Interviewer: Which residue stands out at the site on this target, a DUF416 family protein?

Designer: An aspartate in an acidic stretch, ringed by basic and aromatic side chains of the starting antibody Fv. All structures and binding effects here, however plausible, are computed rather than measured.

Interviewer: The target reads: MTVSEFTPILTRQINGLTNEQAVDFGLNICRRLLPEYIDFSQRNNWGDPDTLEDSIKFCIQNKTFQNVQFDKAKEFHEAVGLVIPDMDDFGDLDSSYALNASCAVLELLEFFLDGDKTHVLNISTYMTDTVDFKISETEPELTNEELDNHEKIVKELKYQLDLLKNNVA

The starting Fv reads: VH: EVQLVESGGGLVQPGGSLRLSCAASGFDLYHKRIHWVRQAPGKGLEWVASIRPEKDRIYYADSVKGRFTISADTSKNTAYLQMNSLRAEDTAVYYCARFARGAFIRDGSDYWGQGTLVTVSS VL: DIQMTQSPSSLSASVGDRVTITCRASQSVGFFVAWYQQKPGKAPKLLIYSARYLASGVPSRFSGSRSGTDFTLTISSLQPEDFATYYCQQLLFFTKTFGEGTKVEIK

Backbone model:
Amino acid sequence: MTVSEFTPILTRQINGLTNEQAVDFGLNICRRLLPEYIDFSQRNNWGDPDTLEDSIKFCIQNKTFQNVQFDKAKEFHEAVGLVIPDMDDFGDLDSSYALNASCAVLELLEFFLDGDKTHVLNISTYMTDTVDFKISETEPELTNEELDNHEKIVKELKYQLDLLKNNVA
Amino acid sequence: EVQLVESGGGLVQPGGSLRLSCAASGFDLYHKRIHWVRQAPGKGLEWVASIRPEKDRIYYADSVKGRFTISADTSKNTAYLQMNSLRAEDTAVYYCARFARGAFIRDGSDYWGQGTLVTVSS
Amino acid sequence: DIQMTQSPSSLSASVGDRVTITCRASQSVGFFVAWYQQKPGKAPKLLIYSARYLASGVPSRFSGSRSGTDFTLTISSLQPEDFATYYCQQLLFFTKTFGEGTKVEIK
Repeated sequence: MTVSEFTPILTRQINGLTNEQAVDFGLNICRRLLPEYIDFSQRNNWGDPDTLEDSIKFCIQNKTFQNVQFDKAKEFHEAVGLVIPDMDDFGDLDSSYALNASCAVLELLEFFLDGDKTHVLNISTYMTDTVDFKISETEPELTNEELDNHEKIVKELKYQLDLLKNNVA
Repeated sequence: EVQLVESGGGLVQPGGSLRLSCAASGFDLYHKRIHWVRQAPGKGLEWVASIRPEKDRIYYADSVKGRFTISADTSKNTAYLQMNSLRAEDTAVYYCARFARGAFIRDGSDYWGQGTLVTVSS
Repeated sequence: DIQMTQSPSSLSASVGDRVTITCRASQSVGFFVAWYQQKPGKAPKLLIYSARYLASGVPSRFSGSRSGTDFTLTISSLQPEDFATYYCQQLLFFTKTFGEGTKVEIK
């Protein structure tokens, strides 16, 4: 099953989540992507991993959506925006992984601000893009069919679907 | 609906100046990366300059660096290309375009204006 | 400076033909390549992004692929509306280099 076949299924299931379930799903991905940002930040002596970590802590503390501190969410959103790498400044592929990691955190904060589950879909896409980008870089000769059926892509998509099903069972 | 509308093209003598405008509607220019792409008559596409207004990040092609200035006025939702010291080889249709999926990701340009013709001739 | 060498510069084809256009990067650009279609007197239209994904509203007869630094646009069964000029563009480096274009003409 390819990414294009999984996307409608993921979209339907994400749209069916409660707000807390959507934040938990997004947090899973943000935590898994965070090491890409930390590694990039250390290699380039640039960025601020603490801003991403503090934003994640805020999302954990507020995931029930009871008494959400809207002004604080805006502050974290602005702070994260300042530490997203611009690929034009670095001109390398590694910056794209750090960009995806920081953008996932930004999307999660935007979900707190507007409640739009499209942000959660974007977080899922950042994870899938990162897996795809890494495979394509290490195995640049693979065909589209080989990429779509690659064990690492299929494993990631099944893992995301399993996370979504755990909220039913 | 998303639209980009270029204006300000025309006939100008070598060494002259011209200012192009790119009026955006249907989205907030502040949060997007905008670029100018030109096409000389009968020729291919050539990237000219880009701007990310949110971060004031500006880049130029070597062929125009020092002569052209890209800018944005987010209060008018408009980007500009100031073209100075114009040469015959600057004759082209000038398009403005935005990058898809926000300012941070390079997914290509999903929306383009219709272009404005700049002719540099005596 | 990064160059995008696009070939062929032109081709003649009939409706229903399979058309393949290639673009070679002078150095690695990962998969940050887009493909555009341009008809005479019109602005370019985005077809493919990230080397292989269809832009919104683009017919499935269009596909993109990558092999190392070689990028391919394929039209599986050429339609009358597909006679146009096609451009690749690299998007990793800030210079955003375009290929020289491929004109697809009716035979």

Where is that aspartate?

Designer: It is target Asp88, flanked by Asp86 and Asp89. Antibody residues carry VH or VL, numbered sequentially along each chain; the others are the target's.

Interviewer: What about tryptophan in place of VL Phe32 in CDR-L1, with leucine in place of VL Phe94 in CDR-L3?

Designer: Predicted affinity falls. Tryptophan trades Leu93 for Phe133, leucine stays against Asp88, and VL Leu92 loses Asp92. The larger ring may fit less well. The parent sequence, our best so far, changes only when a candidate beats it.

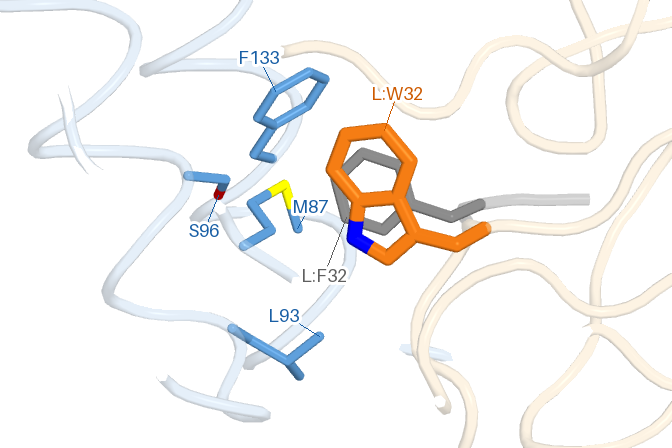
Tryptophan (orange) in place of VL Phe32 (gray), with target Met87, Leu93, Ser96 and Phe133 (blue). In every panel, a dashed line is a polar contact in that particular model; the text goes by what most predictions agree on, which may be fewer bonds.

Interviewer: And tyrosine in place of VL Phe93, again with leucine in place of VL Phe94?

Designer: The pair is predicted to be harmful. Tyrosine gives up faint contacts with Asp88 and Gly91, and VH Ile105 loses Leu99 and Tyr126. The shared leucine could contribute to both setbacks, but it is not isolated.

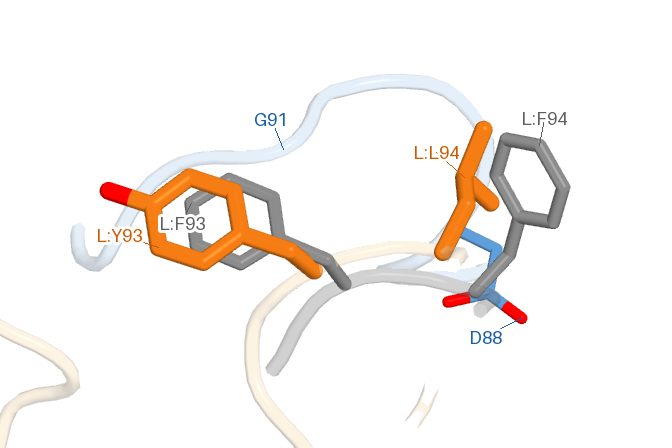
Tyrosine and leucine in place of VL Phe93 and Phe94, with target Asp88 and Gly91.

Interviewer: Tryptophan in place of VH Arg57 in CDR-H2, and glutamate in place of VL Phe32?

Designer: Predicted affinity falls sharply. The pose shifts, the arginine's salt bridge to Asp89 disappears, and glutamate only grazes Met87 and Leu93. A carboxylate probably suits that nonpolar patch poorly.

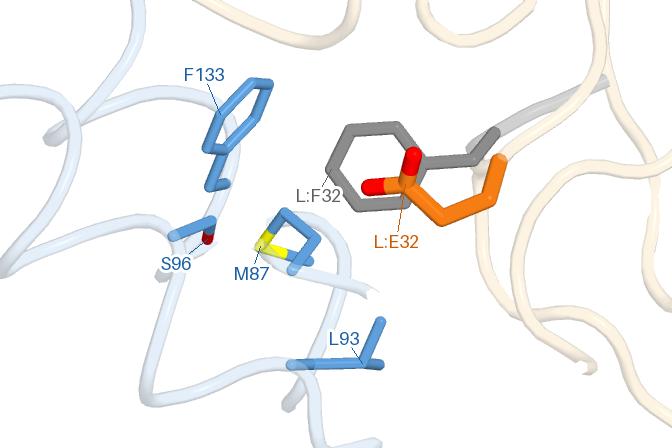
Glutamate in place of VL Phe32, with target Met87 and Leu93.

Interviewer: Aspartate in place of VL Phe32, with phenylalanine in place of VL Leu92?

Designer: This is expected to reduce affinity greatly. In the parent sequence these positions cover Met87, Gly91, Asp92, Leu93 and Ser96. The candidate has no reliable placement, so new contacts cannot explain the result.

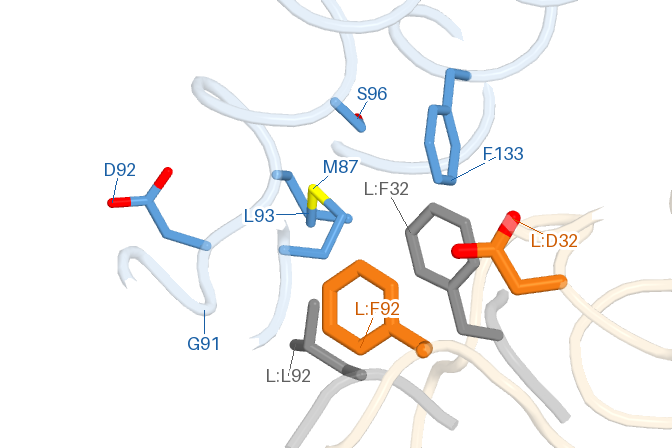
Aspartate and phenylalanine in place of VL Phe32 and Leu92, with target Met87, Asp92 and Leu93.

Interviewer: What of glutamine in place of VH Lys55, and tyrosine in place of VH Gly102 in CDR-H3?

Designer: Predicted affinity rises, and both enter the parent sequence. Glycine has no lasting contact, whereas tyrosine rests against Ile84 and Cys103. Glutamine, like lysine, only skims the surface, so burying the new ring is the likelier cause.

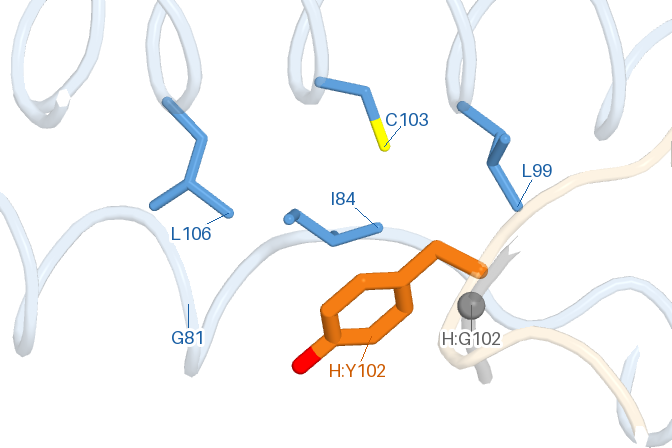
Tyrosine in place of VH Gly102, with target Ile84 and Cys103, the old binder overlaid on the new pose.

Interviewer: Asparagine in place of VH Arg52, with phenylalanine in place of VH Asp107?

Designer: Together they are expected to reduce affinity. Arginine's salt bridge to Asp86 gives way to a glancing touch, and neither side chain at VH 107 engages the target, so the loss seems uncompensated.

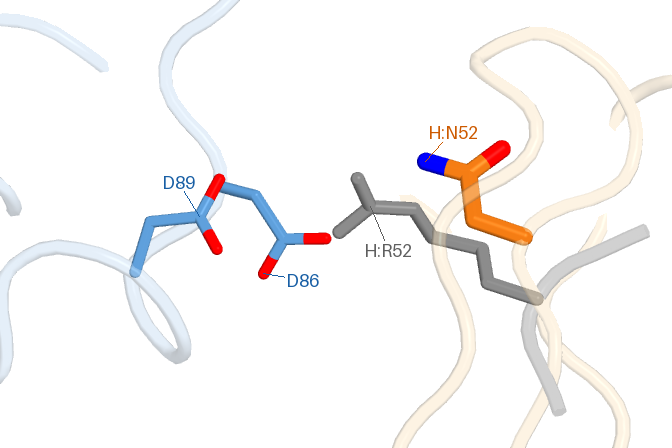
Asparagine in place of VH Arg52, with target Asp86 and Asp89.

Interviewer: Glutamate in place of VH Arg106, and aspartate in place of VL Phe32?

Designer: They are predicted to be very harmful. Packing against Met87 and Leu93 vanishes and the pose shifts. The arginine only brushes Thr125 and Asp129 in this parent sequence, but adding negative charge near an acidic surface plausibly causes repulsion.

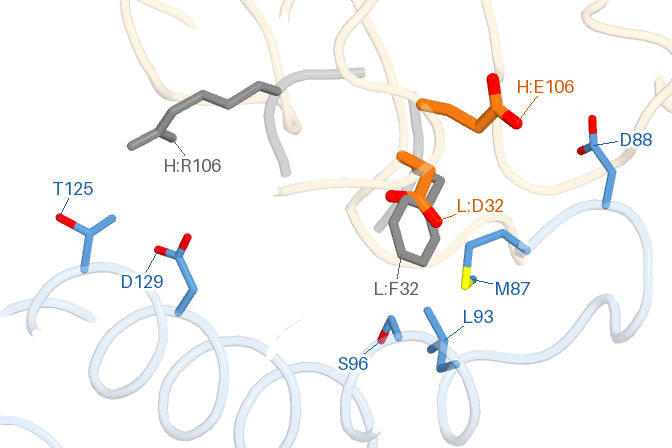
Glutamate and aspartate in place of VH Arg106 and VL Phe32, with target Met87, Leu93 and Asp129.

Interviewer: Suppose valine in place of VH Ile105, and leucines in place of VL Phe32, Arg52 and Phe93?

Designer: Predicted affinity falls steeply. The Fv sits differently, without the CDR-L2 arginine's salt bridges to Asp132 and Asp148; its replacement meets Thr7 instead. Valine loses Asp129 and Phe133, and VL Leu32 makes only faint contact. No mutation can be blamed alone.

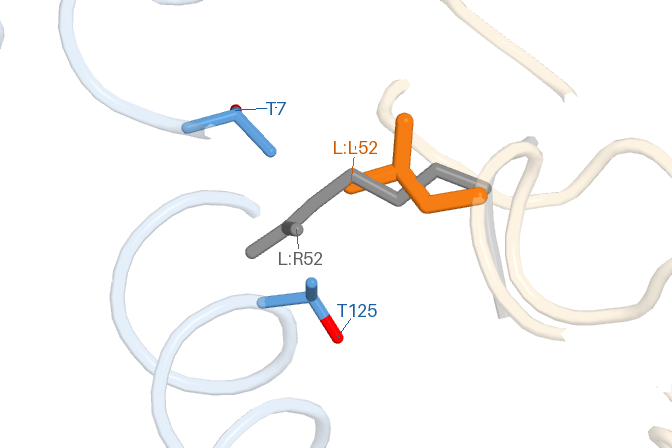
Leucine in place of VL Arg52, with target Thr7 and Thr125, the old binder overlaid on the new pose.

Interviewer: Glycine in place of VH Arg33 in CDR-H1, and lysine in place of VH Arg52?

Designer: That is expected to reduce affinity. Lysine pairs with Asp86 and Asp88, but glycine forfeits VH Arg33's bridge to Asp88 and the pose moves. A nearby charge apparently cannot make up for it.

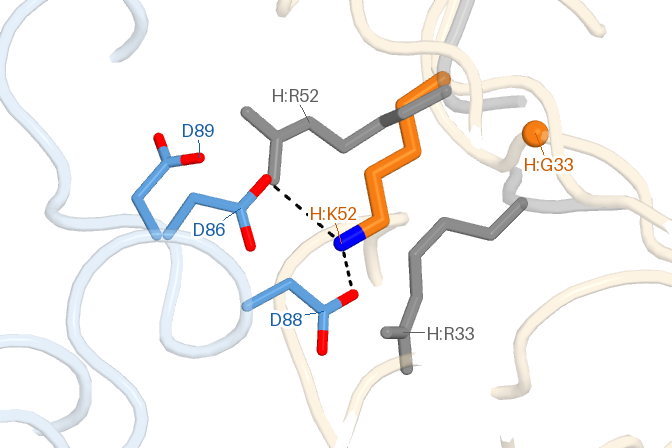
Glycine and lysine in place of VH Arg33 and Arg52, with target Asp86, Asp88 and Asp89.

Interviewer: How about leucines in place of VH Glu54 and VL Phe31?

Designer: They are predicted to be helpful, and both are kept. VH Leu54 meets Leu82, where glutamate has no stable partner, while VL Leu31 retains Phe133 and adds Ser136. The pose shifts and some CDR-H3 contacts go, but a hydrophobic pairing and less negative charge may outweigh that.

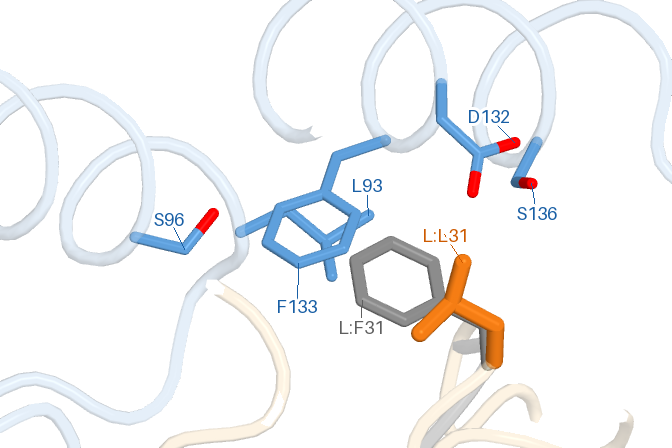
Leucine in place of VL Phe31, with target Phe133 and Ser136.

Interviewer: Now asparagine in place of VH Arg52, lysine in place of VH Arg57, glycine in place of VH Ala103 and serine in place of VL Leu91?

Designer: The set is expected to enhance affinity and joins the parent sequence. Asparagine hydrogen-bonds to Asp86, which the arginine by now contacts without a salt bridge; that may explain why this mutation fares differently here. Lysine touches Asp89 but loses the bridge, and serine stays marginal. Glycine may let CDR-H3 resettle, since VH Tyr102 regains Ile84 and VH Phe104 reaches Asn122.

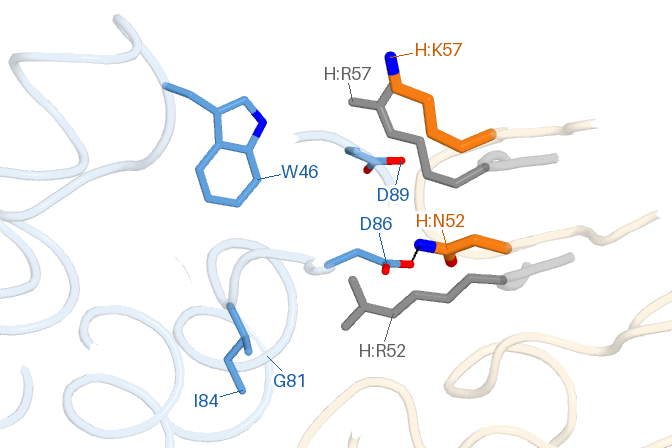
Asparagine and lysine in place of VH Arg52 and Arg57, with target Asp86 and Asp89.

Interviewer: Phenylalanine in place of VH Asp107, with serine in place of VL Phe94?

Designer: Predicted affinity falls. The new ring gains Met87 and Phe133, and serine still lies against Asp88, so the contacts leave this unexplained.

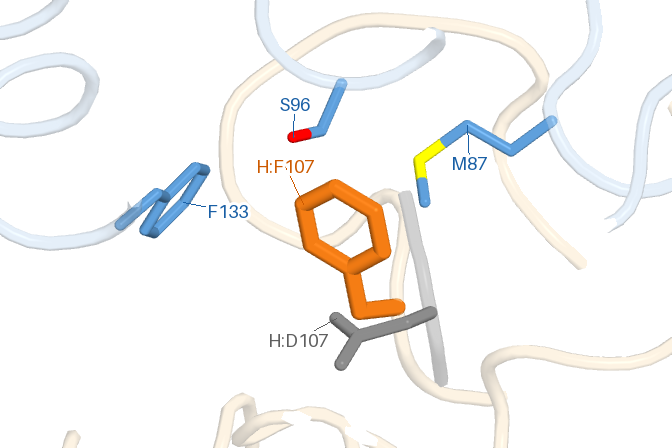
Phenylalanine in place of VH Asp107, with target Met87, Ser96 and Phe133.

Interviewer: Within VH, glutamine in place of Arg33, tyrosine in place of His35, threonine in place of Phe104 and leucine in place of Arg106?

Designer: This candidate is predicted to be very harmful. Glutamine offers a hydrogen bond to Asp86 where arginine bridges Asp86, Asp88 and Asp89. Threonine loses the ring's packing along Asn122, Thr125 and Tyr126, leucine abandons Met87, Leu99 and Asn100, and tyrosine remains peripheral. Lost charge and lost packing probably both matter.

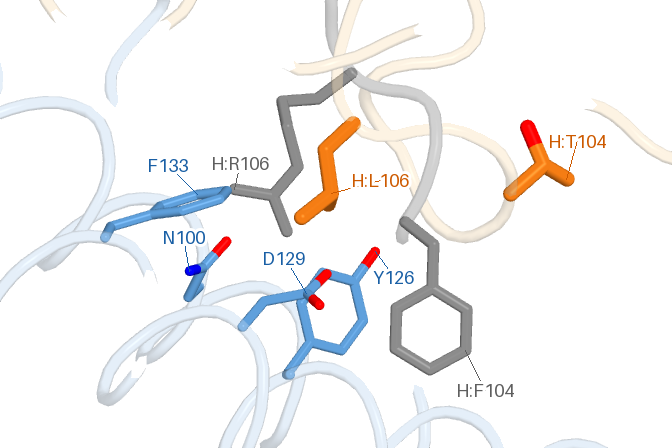
Threonine and leucine in place of VH Phe104 and Arg106, with target Asn100 and Tyr126, the old binder overlaid on the new pose.

Interviewer: And tyrosine in place of VH Lys57, isoleucine in place of VH Tyr102, serine in place of VH Phe104 and histidine in place of VL Lys96?

Designer: Predicted affinity falls a long way. The pose shifts, isoleucine leaves the patch around Ile84 and Leu99, and serine scarcely reaches Tyr126. The lysines' contacts with Asp89 and Asp88 also go, so the cost may be shared.

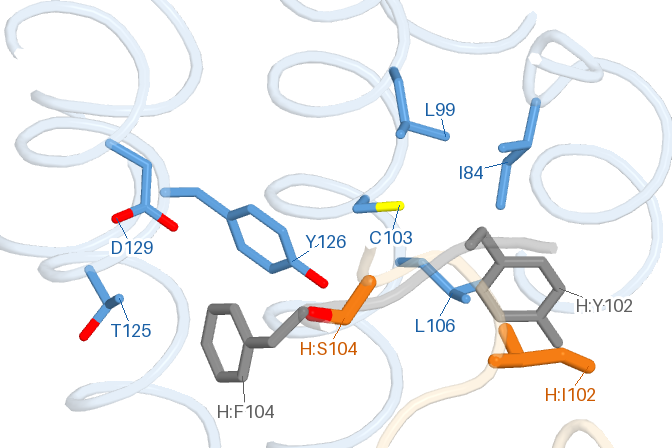
Isoleucine and serine in place of VH Tyr102 and Phe104, with target Ile84, Leu99 and Tyr126.

Interviewer: Threonine in place of VH Phe99, with phenylalanine in place of VH Asp107?

Designer: These are expected to reduce affinity. Neither residue at VH 99 holds the target. The new ring again finds Met87 and Phe133, but VH Arg101 loses Asp86 and VL Phe32 loses Ser96, perhaps because the loops are disturbed.

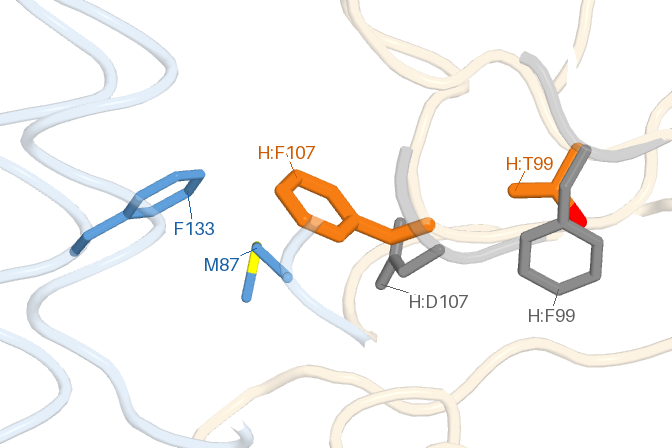
Threonine and phenylalanine in place of VH Phe99 and Asp107, with target Met87 and Phe133.

Interviewer: Which design comes out best?

Designer: The one carrying VH Asn52, Leu54, Gln55, Lys57, Tyr102 and Gly103, with VL Leu31 and Ser91. Its predicted affinity is far above the start's, and its interface is confidently modelled: VH: EVQLVESGGGLVQPGGSLRLSCAASGFDLYHKRIHWVRQAPGKGLEWVASINPLQDKIYYADSVKGRFTISADTSKNTAYLQMNSLRAEDTAVYYCARFARYGFIRDGSDYWGQGTLVTVSS VL: DIQMTQSPSSLSASVGDRVTITCRASQSVGLFVAWYQQKPGKAPKLLIYSARYLASGVPSRFSGSRSGTDFTLTISSLQPEDFATYYCQQSLFFTKTFGEGTKVEIK

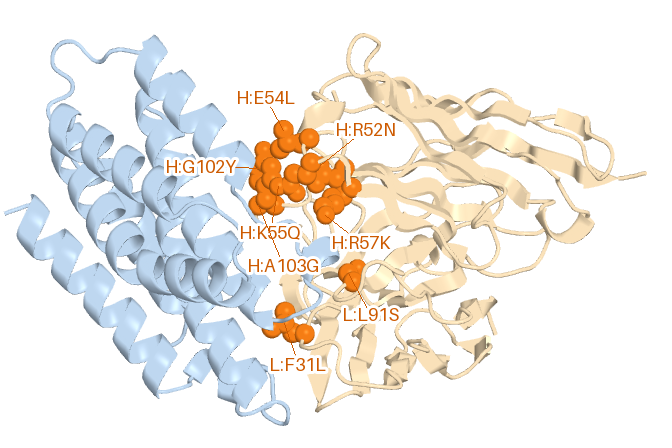
The final complex, target pale blue and binder pale orange, with side chains that differ from the start as orange spheres.

Interviewer: So what does this target want?

Designer: The mutations come in groups, so individual roles are inferred. The predictions favor positive side chains facing the acidic patches: VH Arg33 and VL Lys96 at Asp88, and VL Arg52 at Asp132 and Asp148. At VH 52, a neutral hydrogen bond to Asp86 can serve in suitable surroundings.

They also favor aromatic rings on the less polar surfaces: VH Tyr102 on Ile84, Leu99, Cys103 and Leu106; VH Phe104 on Tyr126; and VL Phe32 on Met87 and Leu93. Leucine suits VH 54 and VL 31.

They disfavor acids at VL 32 or VH 106, stripping those basic anchors, and shrinking those rings. Every candidate that replaces VL Phe32 or VL Phe94, or puts phenylalanine at VH 107, loses predicted affinity, even when it gains contacts.